Biochemist: The target is a bacterial MutT/nudix family protein: MTQPKIGVGVLIVREGRLLLGRRRGSHGADSWSAPGGHLEFGETPEACARREVLEETGLVVGKLAKVAFTNDFFIAEKKHYVTLFMLTEDVRGTPQRCEPDKCAGWEWFSADELPQPLFAPLETLLQEGGLLPLLTGR

The starting binder is a nanobody, numbered sequentially: DVQLQASGGGSVQAGGSLRLSCVASQNIFRKGLMGWYRQVPGSQRERVALIGRKHTDYAGSVEGRFTISRDNAKNSIYLQMNNLKPEDSAVYYCRAERSGEYWGQGTQVTVSS

The two are predicted to dock like this:
Amino acid sequence: MTQPKIGVGVLIVREGRLLLGRRRGSHGADSWSAPGGHLEFGETPEACARREVLEETGLVVGKLAKVAFTNDFFIAEKKHYVTLFMLTEDVRGTPQRCEPDKCAGWEWFSADELPQPLFAPLETLLQEGGLLPLLTGR
Amino acid sequence: DVQLQASGGGSVQAGGSLRLSCVASQNIFRKGLMGWYRQVPGSQRERVALIGRKHTDYAGSVEGRFTISRDNAKNSIYLQMNNLKPEDSAVYYCRAERSGEYWGQGTQVTVSS
């Protein structure tokens, strides 16, 4: 573990609600997170976002905006991530639990009903004031 | 620089089948999102099918009739089109997304009644 990794988190908003799933089988297990994954060598954040959302939820997302990043240390797991957050309201389909070993299910939450605990990068985004305006002021 | 070449189009009577191929140049998209789109003159390109690592997605109008597949050894994706209808007539384009958005030049499919 010699370099930080780049993650992509996809904030999917439909009818004012954010899509979150409860994590399994990796760092931050049992916390709630947006769909996403590792940015791969030679891949744009948008390509990563579309790929991971399809693979994890079956949803097809279109227009994406780059909205924030966070820097998070997972000391116990010996991981360090910079997470790039993408935002979209351009989404088609109904979320499905496509990777049940990695996710316990997908649910839609309003800004005043966010579940706990949030996965650390998403919690960092919230505490830095970067999440709620995306859900309410747009 | 990624180049995509689509082929396999042609004319067929309704109820027939065609298989489209799309070959990527030297670059291999091991986990990239690829797909097929189609366009009739005067309309926007519409999604036909997408293929990722483990998941596929189909437009409702082609579900059950079209099958997308990937052959990593040949740097190719395919679209098997069965039970073709005149409404399927269009220019079909393959698309890949990884370091950028890449489109093939298109291949014409014409389905006569």
């Amino acid at each position: 573990m010699t370099q930080p990794k780049i993650g992509v988190g996809v904030l999917i908003v439909r009818e004012g609600r954010l899509l979150l799933g409860r994590r399994r089988g990796s760092h931050g297990a049992d916390s709630w997170s947006a769909p996403g994954g590792h940015l791969e060598f030679g891949e744009t954040p948008e390509a990563c976002a579309r790929r991971e959302v399809l693979e994890e939820t079956g949803l097809v997302v279109g227009k994406l905006a780059k909205v924030a990043f966070t820097n998070d240390f997972f000391i116990a797991e010996k991981k360090h991530y910079v997470t790039l957050f993408m935002l979209t309201e351009d989404v088609r389909g109904t979320p499905q639990r496509c990777e049940p070993d990695k996710c316990a299910g997908w649910e839609w939450f309003s800004a005043d009903e966010l579940p706990q605990p949030l996965f650390a990068p998403l919690e960092t985004l919230l505490q830095e004031g970067g999440l709620l305006p995306l859900l309410t002021g747009r | 620089d990624v180049q995509l070449q689509a082929s396999g189009g042609g004319s067929v009577q309704a109820g027939g089948s065609l298989r489209l191929s799309c070959v990527a140049s030297q670059n291999i998209f091991r986990k990239g999102l690829m797909g097929w789109y189609r366009q009739v003159p005067g309309s926007q390109r519409e999604r036909v099918a997408l293929i990722g690592r483990k998941h596929t997605d189909y437009a409702g109008s082609v579900e059950g009739r079209f099958t997308i597949s990937r052959d990593n050894a040949k740097n190719s994706i395919y679209l098997q089109m069965n039970n073709l209808k005149p409404e399927d007539s269009a220019v079909y384009y393959c698309r890949a997304e990884r370091s950028g958005e890449y489109w093939g030049q298109g291949t014409q499919v014409t389905v006569s009644s």

How does it sit?

Structural biologist: Its CDR3 meets the target's loop from Glu40 to Thr44 and the adjoining helix at Ala47 and Arg50. CDR1 reaches target Glu40 and Arg50, while CDR2 covers target Glu55, Val60 and Cys98. All structures and binding effects here are computed, with no measurements behind them.

Biochemist: The first mutant changes binder histidine 55 to phenylalanine and aspartate 57 to glutamate. The histidine touches target Glu55 and Cys98, the aspartate Val60. Is binding likely to strengthen?

Structural biologist: No, it probably weakens. No reliable pose emerges, so contacts cannot explain why.

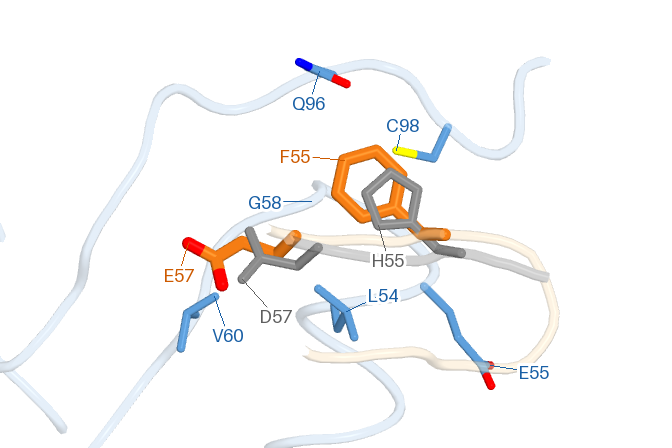
Histidine 55 to phenylalanine and aspartate 57 to glutamate near target Glu55 and Val60, with old side chains gray, new ones orange and target residues blue. The close-ups each come from a single predicted structure, whose polar contacts are dashed; the discussion ignores those that don't recur across predictions.

Biochemist: Next are lysine 54 to valine and histidine 55 to asparagine, both contacting target Glu55, plus glutamate 97 to tyrosine and serine 99 to leucine, contacting target Arg50 and Gly42 respectively. What is the expected outcome?

Structural biologist: Probably greatly diminished binding, with no dependable pose. Tyrosine cannot replace the glutamate's salt bridge, though any of these substitutions could contribute.

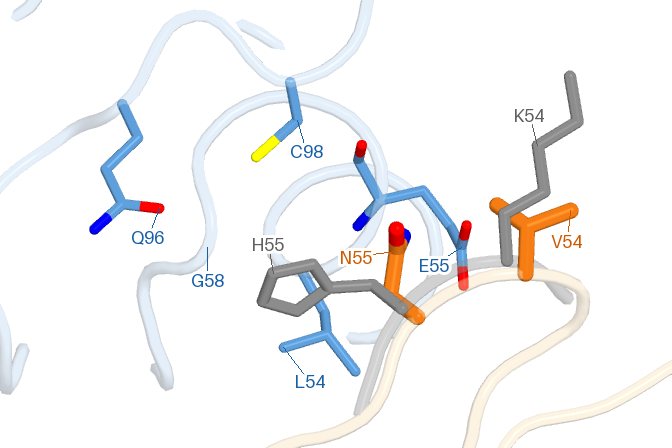
Lysine 54 to valine and histidine 55 to asparagine, overlaid on the earlier pose near target Glu55.

Biochemist: Binder Lys31 and Arg98 both form salt bridges with target Glu40. With lysine 31 to isoleucine and arginine 98 to glycine, is the mutant stronger or weaker?

Structural biologist: Weaker, by prediction, and its placement is uncertain. Removing both positive charges beside an acidic loop may be responsible.

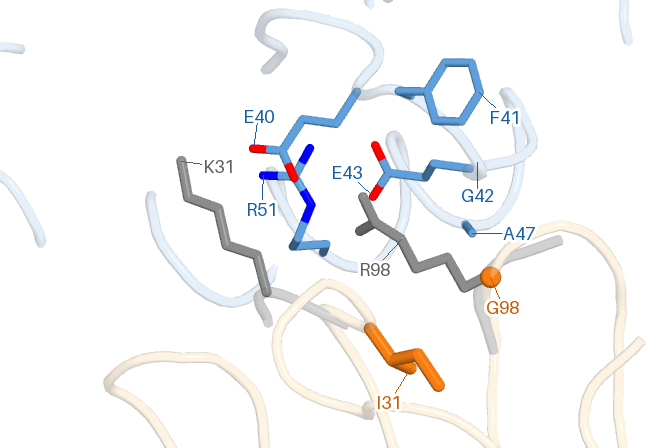
Lysine 31 to isoleucine and arginine 98 to glycine near target Glu40 and Glu43.

Biochemist: Should I prioritize leucine 33 to isoleucine, leucine 50 to asparagine, glutamate 97 to tyrosine and arginine 98 to alanine together? The originals touch target Arg50, Val60, Arg50 and the Glu40 loop, respectively.

Structural biologist: No, predicted binding falls sharply. Without a credible pose, I cannot apportion the loss.

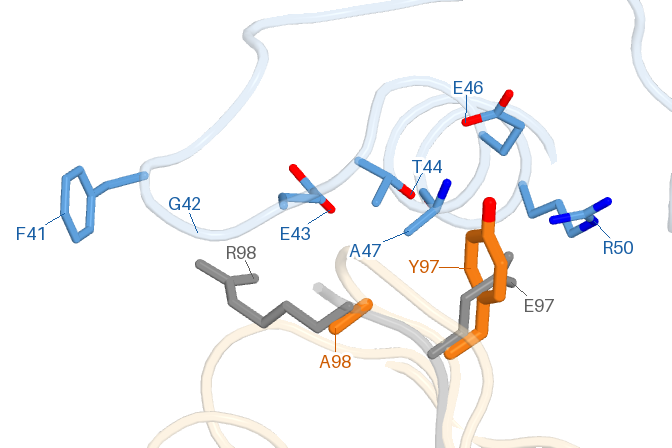
Glutamate 97 to tyrosine and arginine 98 to alanine, overlaid on the earlier pose near target Glu43 and Arg50.

Biochemist: Consider glutamate 97 to aspartate alone. The glutamate rests against target Ala47 and Arg50, salt-bridging the latter. Does this raise, lower or preserve binding?

Structural biologist: It raises predicted binding greatly, making this the working design. Asp97 keeps the bridge and the Ala47 contact. Binder Arg53 gains a salt bridge to target Glu40 and packing against Arg51, while binder Ser99 loses its backbone bond to Gly42. The shorter acid may let the loops settle differently.

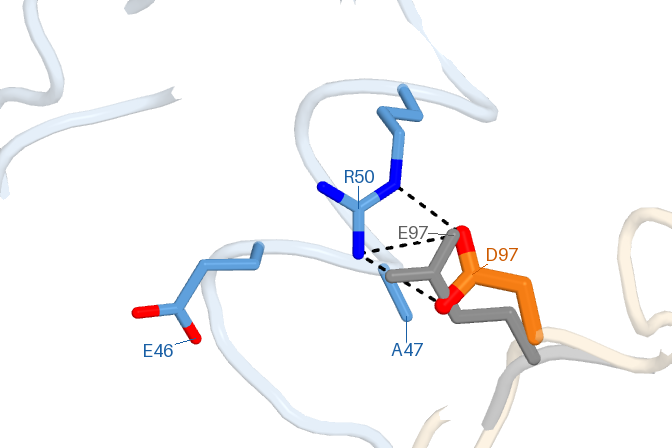
Glutamate 97 to aspartate near target Ala47 and Arg50.

Biochemist: Now take leucine 33 to asparagine and aspartate 57 to asparagine, which start against target Arg50 and Val60. Is this worse than the working design?

Structural biologist: No, it is predicted to be better, and both carry forward. Asn33 hydrogen-bonds to target Arg50's backbone and touches Arg51. Asn57 stays on target Val60, joined by binder Arg47, which leaves the like-charged target Arg92. A neutral amide may suit valine better than an acid, but neither substitution is isolated.

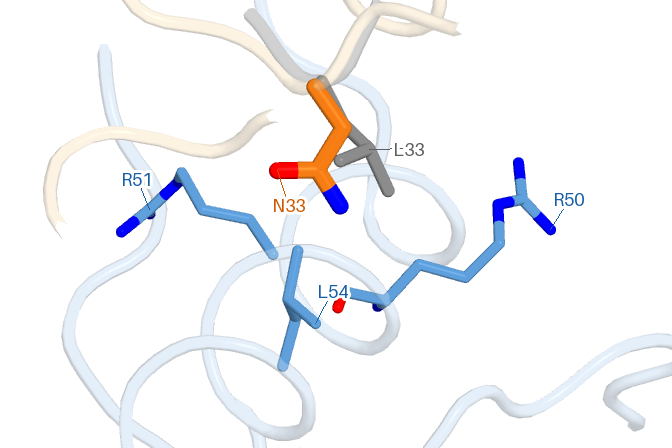
Leucine 33 to asparagine near target Arg50 and Arg51.

Biochemist: Binder Asp97 bridges to target Arg50, and binder Arg98 to Glu40 and Glu43. Are aspartate 97 to glutamate and arginine 98 to phenylalanine likely to strengthen binding?

Structural biologist: No, they are probably neutral, and neither is kept. Glu97 retains its bridge. Phe98 lies against target Gly42 and Glu43, preserving a backbone bond to Thr44. Ring packing and relief from repulsion by target Arg51 may offset the lost salt bridges.

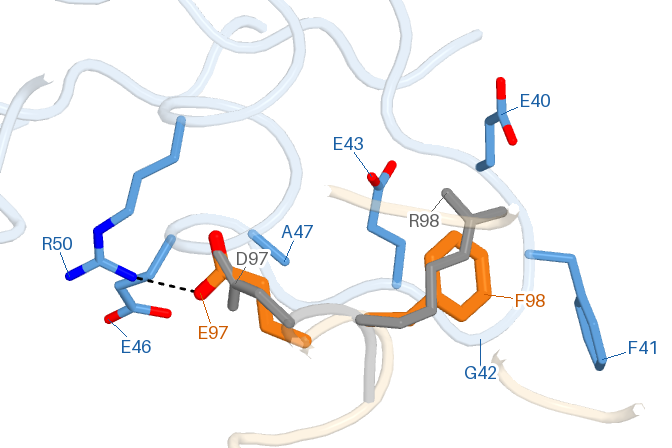
Aspartate 97 to glutamate and arginine 98 to phenylalanine near target Glu43 and Arg50.

Biochemist: What should we expect from asparagine 33 to tyrosine, where the asparagine meets target Arg50 and Arg51?

Structural biologist: Probably much poorer binding, with no convincing pose. The ring may be too bulky against this helix.

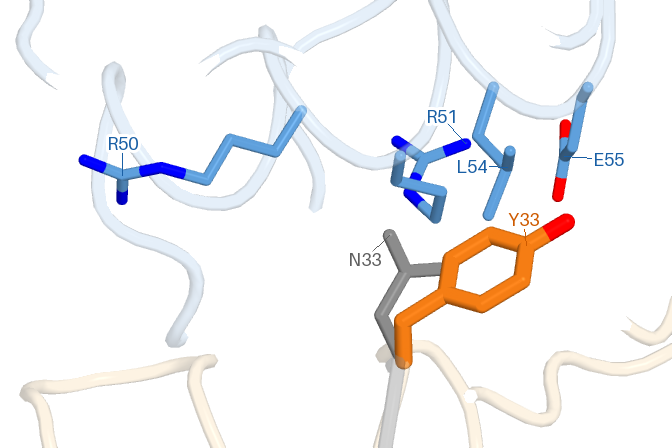
Asparagine 33 to tyrosine near target Arg50 and Arg51.

Biochemist: Binder Gly52 grazes target Leu54 and Glu55, while binder Arg98 holds the acidic loop. Do glycine 52 to arginine and arginine 98 to phenylalanine give a stronger or weaker binder?

Structural biologist: Far weaker in the model, with no trustworthy placement. Phe98 was tolerated alongside Glu97, so I suspect crowding at position 52.

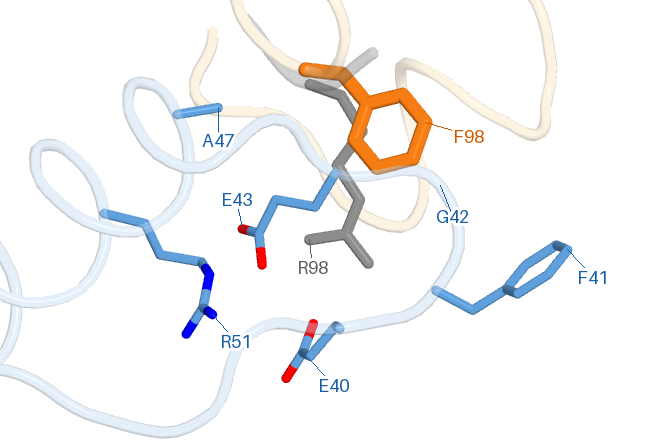
Arginine 98 to phenylalanine, overlaid on the earlier pose near target Glu40 and Glu43.

Biochemist: Another mutant combines leucine 50 to methionine and asparagine 57 to phenylalanine, both at target Val60, glycine 52 to tyrosine beside target Leu54, and arginine 98 to valine at the acidic loop. Should I prioritize it?

Structural biologist: No, expected binding drops steeply and the pose is unresolved. Added bulk in CDR2 is one possible cause.

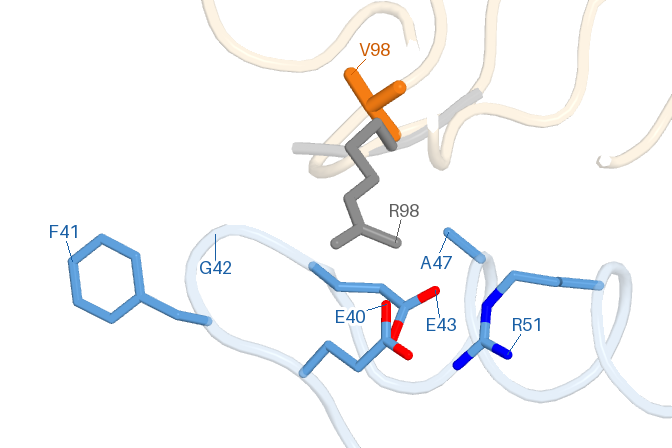
Arginine 98 to valine, overlaid on the earlier pose near target Glu40 and Glu43.

Biochemist: Consider phenylalanine 29 to valine, asparagine 33 to leucine, aspartate 97 to glutamate and arginine 98 to phenylalanine. Phe29 has no steady contact, Asn33 and Asp97 meet target Arg50, and Arg98 holds the acidic loop. Does binding rise, fall or hold?

Structural biologist: It is predicted to rise, and this becomes the working design. Leu33 and Glu97 rest on target Arg50, Phe98 covers Gly42 and Glu43, and binder His55 gains a backbone hydrogen bond to target Glu55. Val29 makes no lasting contact. The substitutions at 97 and 98 were neutral as a pair, suggesting that position 29, position 33 or the combination matters.

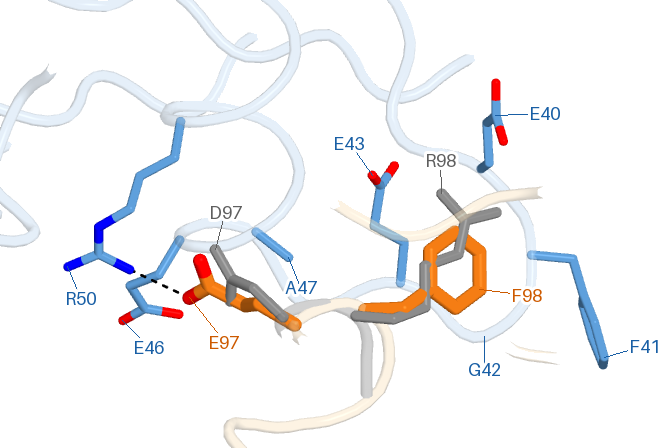
Aspartate 97 to glutamate and arginine 98 to phenylalanine near target Gly42, Glu43 and Arg50.

Biochemist: Take leucine 50 to histidine, histidine 55 to phenylalanine, phenylalanine 98 to leucine and glycine 100 to tyrosine. The originals touch target Val60, Glu55, Glu43 and, faintly, Thr44. Is this mutant worse?

Structural biologist: Yes, it is computed to be much worse. Several contact points change together, and no firm pose remains to interpret.

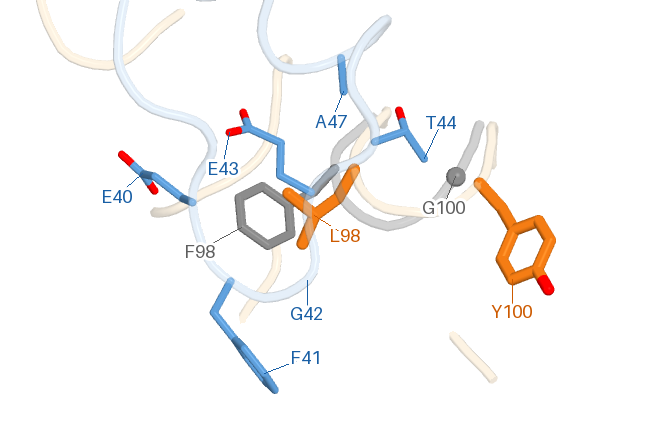
Phenylalanine 98 to leucine and glycine 100 to tyrosine near target Glu43 and Thr44.

Biochemist: Is phenylalanine 98 to isoleucine likely to strengthen binding? The ring covers target Gly42 and Glu43.

Structural biologist: No, it probably weakens it. Ile98 keeps the backbone bond to target Thr44 and binder Ser99 regains one to Gly42, but the packing disappears. A short, branched side chain apparently cannot cover this loop as phenylalanine does.

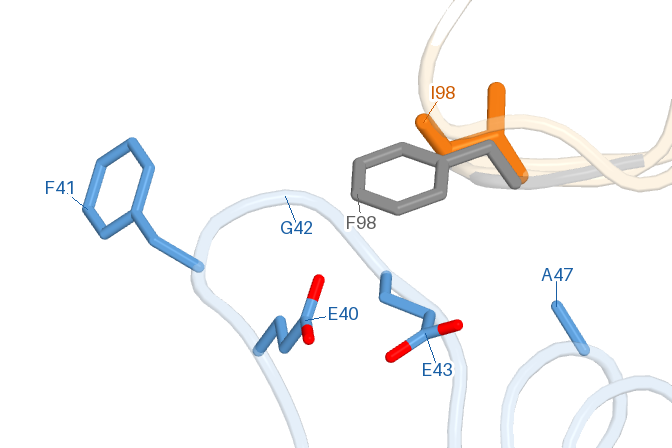
Phenylalanine 98 to isoleucine near target Gly42 and Glu43.

Biochemist: Binder Leu33 leans on target Arg50. What do you expect from leucine 33 to valine?

Structural biologist: Probably unchanged binding, so leucine stays. Val33 touches target Arg51 and Leu54 instead, and binder Asn57 hydrogen-bonds to target Gly58's backbone. The new contacts seem to balance the old.

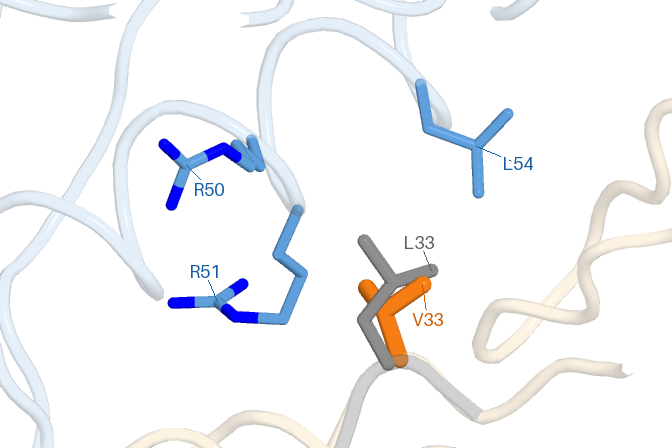
Leucine 33 to valine near target Arg50, Arg51 and Leu54.

Biochemist: Binder Asn57 touches target Val60, and binder Arg95 sits near the like-charged target Arg50. With asparagine 57 to serine and arginine 95 to glutamine, is binding stronger or weaker?

Structural biologist: Neither, it is predicted to be on par, and the working design stands. Ser57 only brushes target Leu54 and Val60, and Gln95 has no steady contact. Lost packing and relieved repulsion may cancel, or both may matter little.

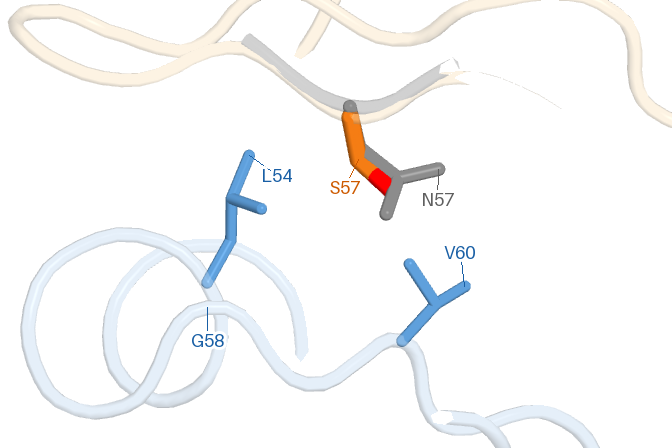
Asparagine 57 to serine near target Leu54 and Val60.

Biochemist: Should I prioritize glycine 52 to leucine with histidine 55 to asparagine? The glycine skims target Leu54 and Glu55, and the histidine hydrogen-bonds to Glu55.

Structural biologist: No, modelled binding falls. Leu52 packs against target Arg51, Leu54 and Glu55, but Asn55 hardly reaches Glu55, and binder Arg53 and Lys54 lose their backbone bonds to it. Extra packing apparently cannot repay those hydrogen bonds.

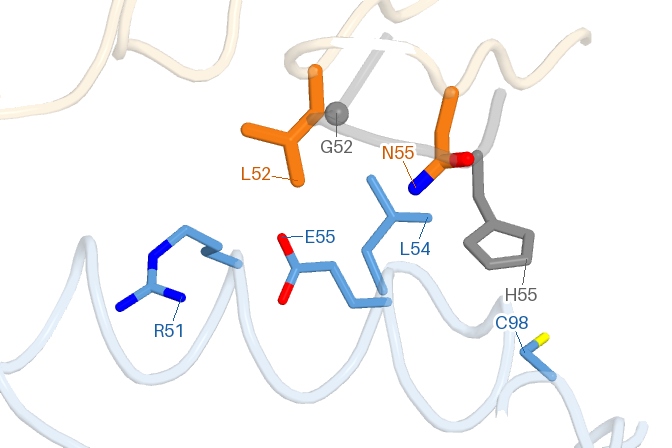
Glycine 52 to leucine and histidine 55 to asparagine near target Leu54 and Glu55.

Biochemist: Consider histidine 55 to phenylalanine with phenylalanine 98 to serine, currently against target Glu55 and Glu43 respectively. Do they raise, lower or preserve binding?

Structural biologist: They lower predicted binding greatly, leaving no reliable pose. Hydrogen bonding and ring packing are plausibly lost together.

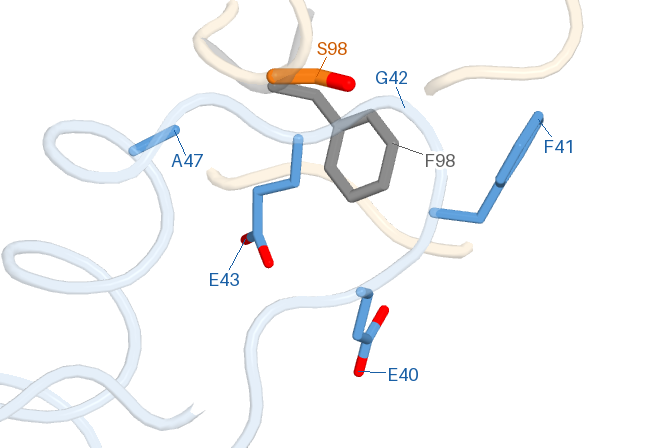
Phenylalanine 98 to serine near target Gly42 and Glu43.

Biochemist: And histidine 55 to phenylalanine alone, where the histidine bonds to target Glu55 and touches Cys98? Is that worse?

Structural biologist: Yes, far worse by prediction. Phe55 packs against target Leu54 and Glu55, but the histidine's hydrogen bonds vanish, as does binder Lys54's backbone bond to Glu55. This site seems to need the imidazole's polar nitrogens, which phenylalanine lacks.

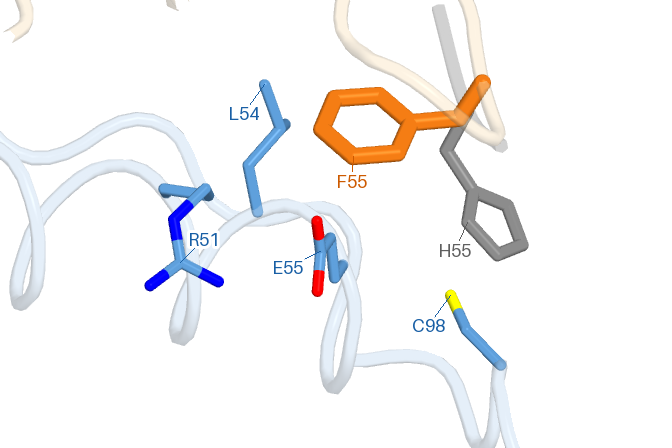
Histidine 55 to phenylalanine near target Leu54, Glu55 and Cys98.

Biochemist: Which design is best overall?

Structural biologist: The working design, with a confidently modelled interface and predicted binding far above the start. Its net substitutions are phenylalanine 29 to valine, aspartate 57 to asparagine and arginine 98 to phenylalanine: DVQLQASGGGSVQAGGSLRLSCVASQNIVRKGLMGWYRQVPGSQRERVALIGRKHTNYAGSVEGRFTISRDNAKNSIYLQMNNLKPEDSAVYYCRAEFSGEYWGQGTQVTVSS

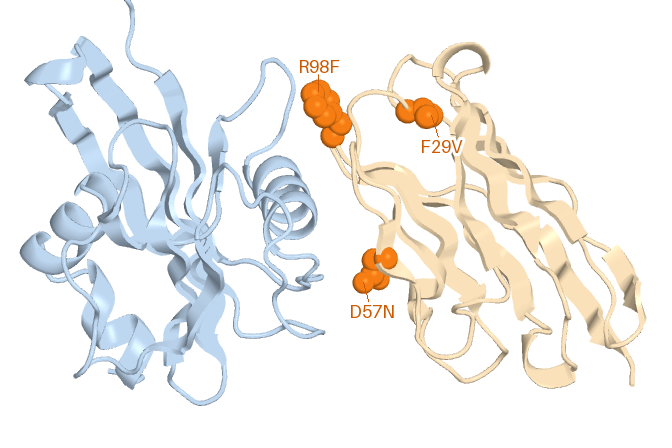
The final complex, target pale blue and binder pale orange, with side chains differing from the start as orange spheres.

Biochemist: What does this target want from a binder?

Structural biologist: The predictions favor hydrogen bonds to target Glu55 from binder His55 and the backbone of residues 53 and 54, with binder Arg53 bridging to target Glu40. They favor an acid at binder position 97 facing target Arg50, and phenylalanine or arginine at 98 along the acidic loop. Binder position 33 suits a modest side chain, such as leucine, valine or asparagine, while binder Leu50 and Asn57 cover target Val60.

They argue against tyrosine at binder position 33, phenylalanine at 55 and isoleucine at 98. Enlarging binder Gly52 or losing the acid at 97 also looks unfavorable, though those changes appear only alongside other substitutions.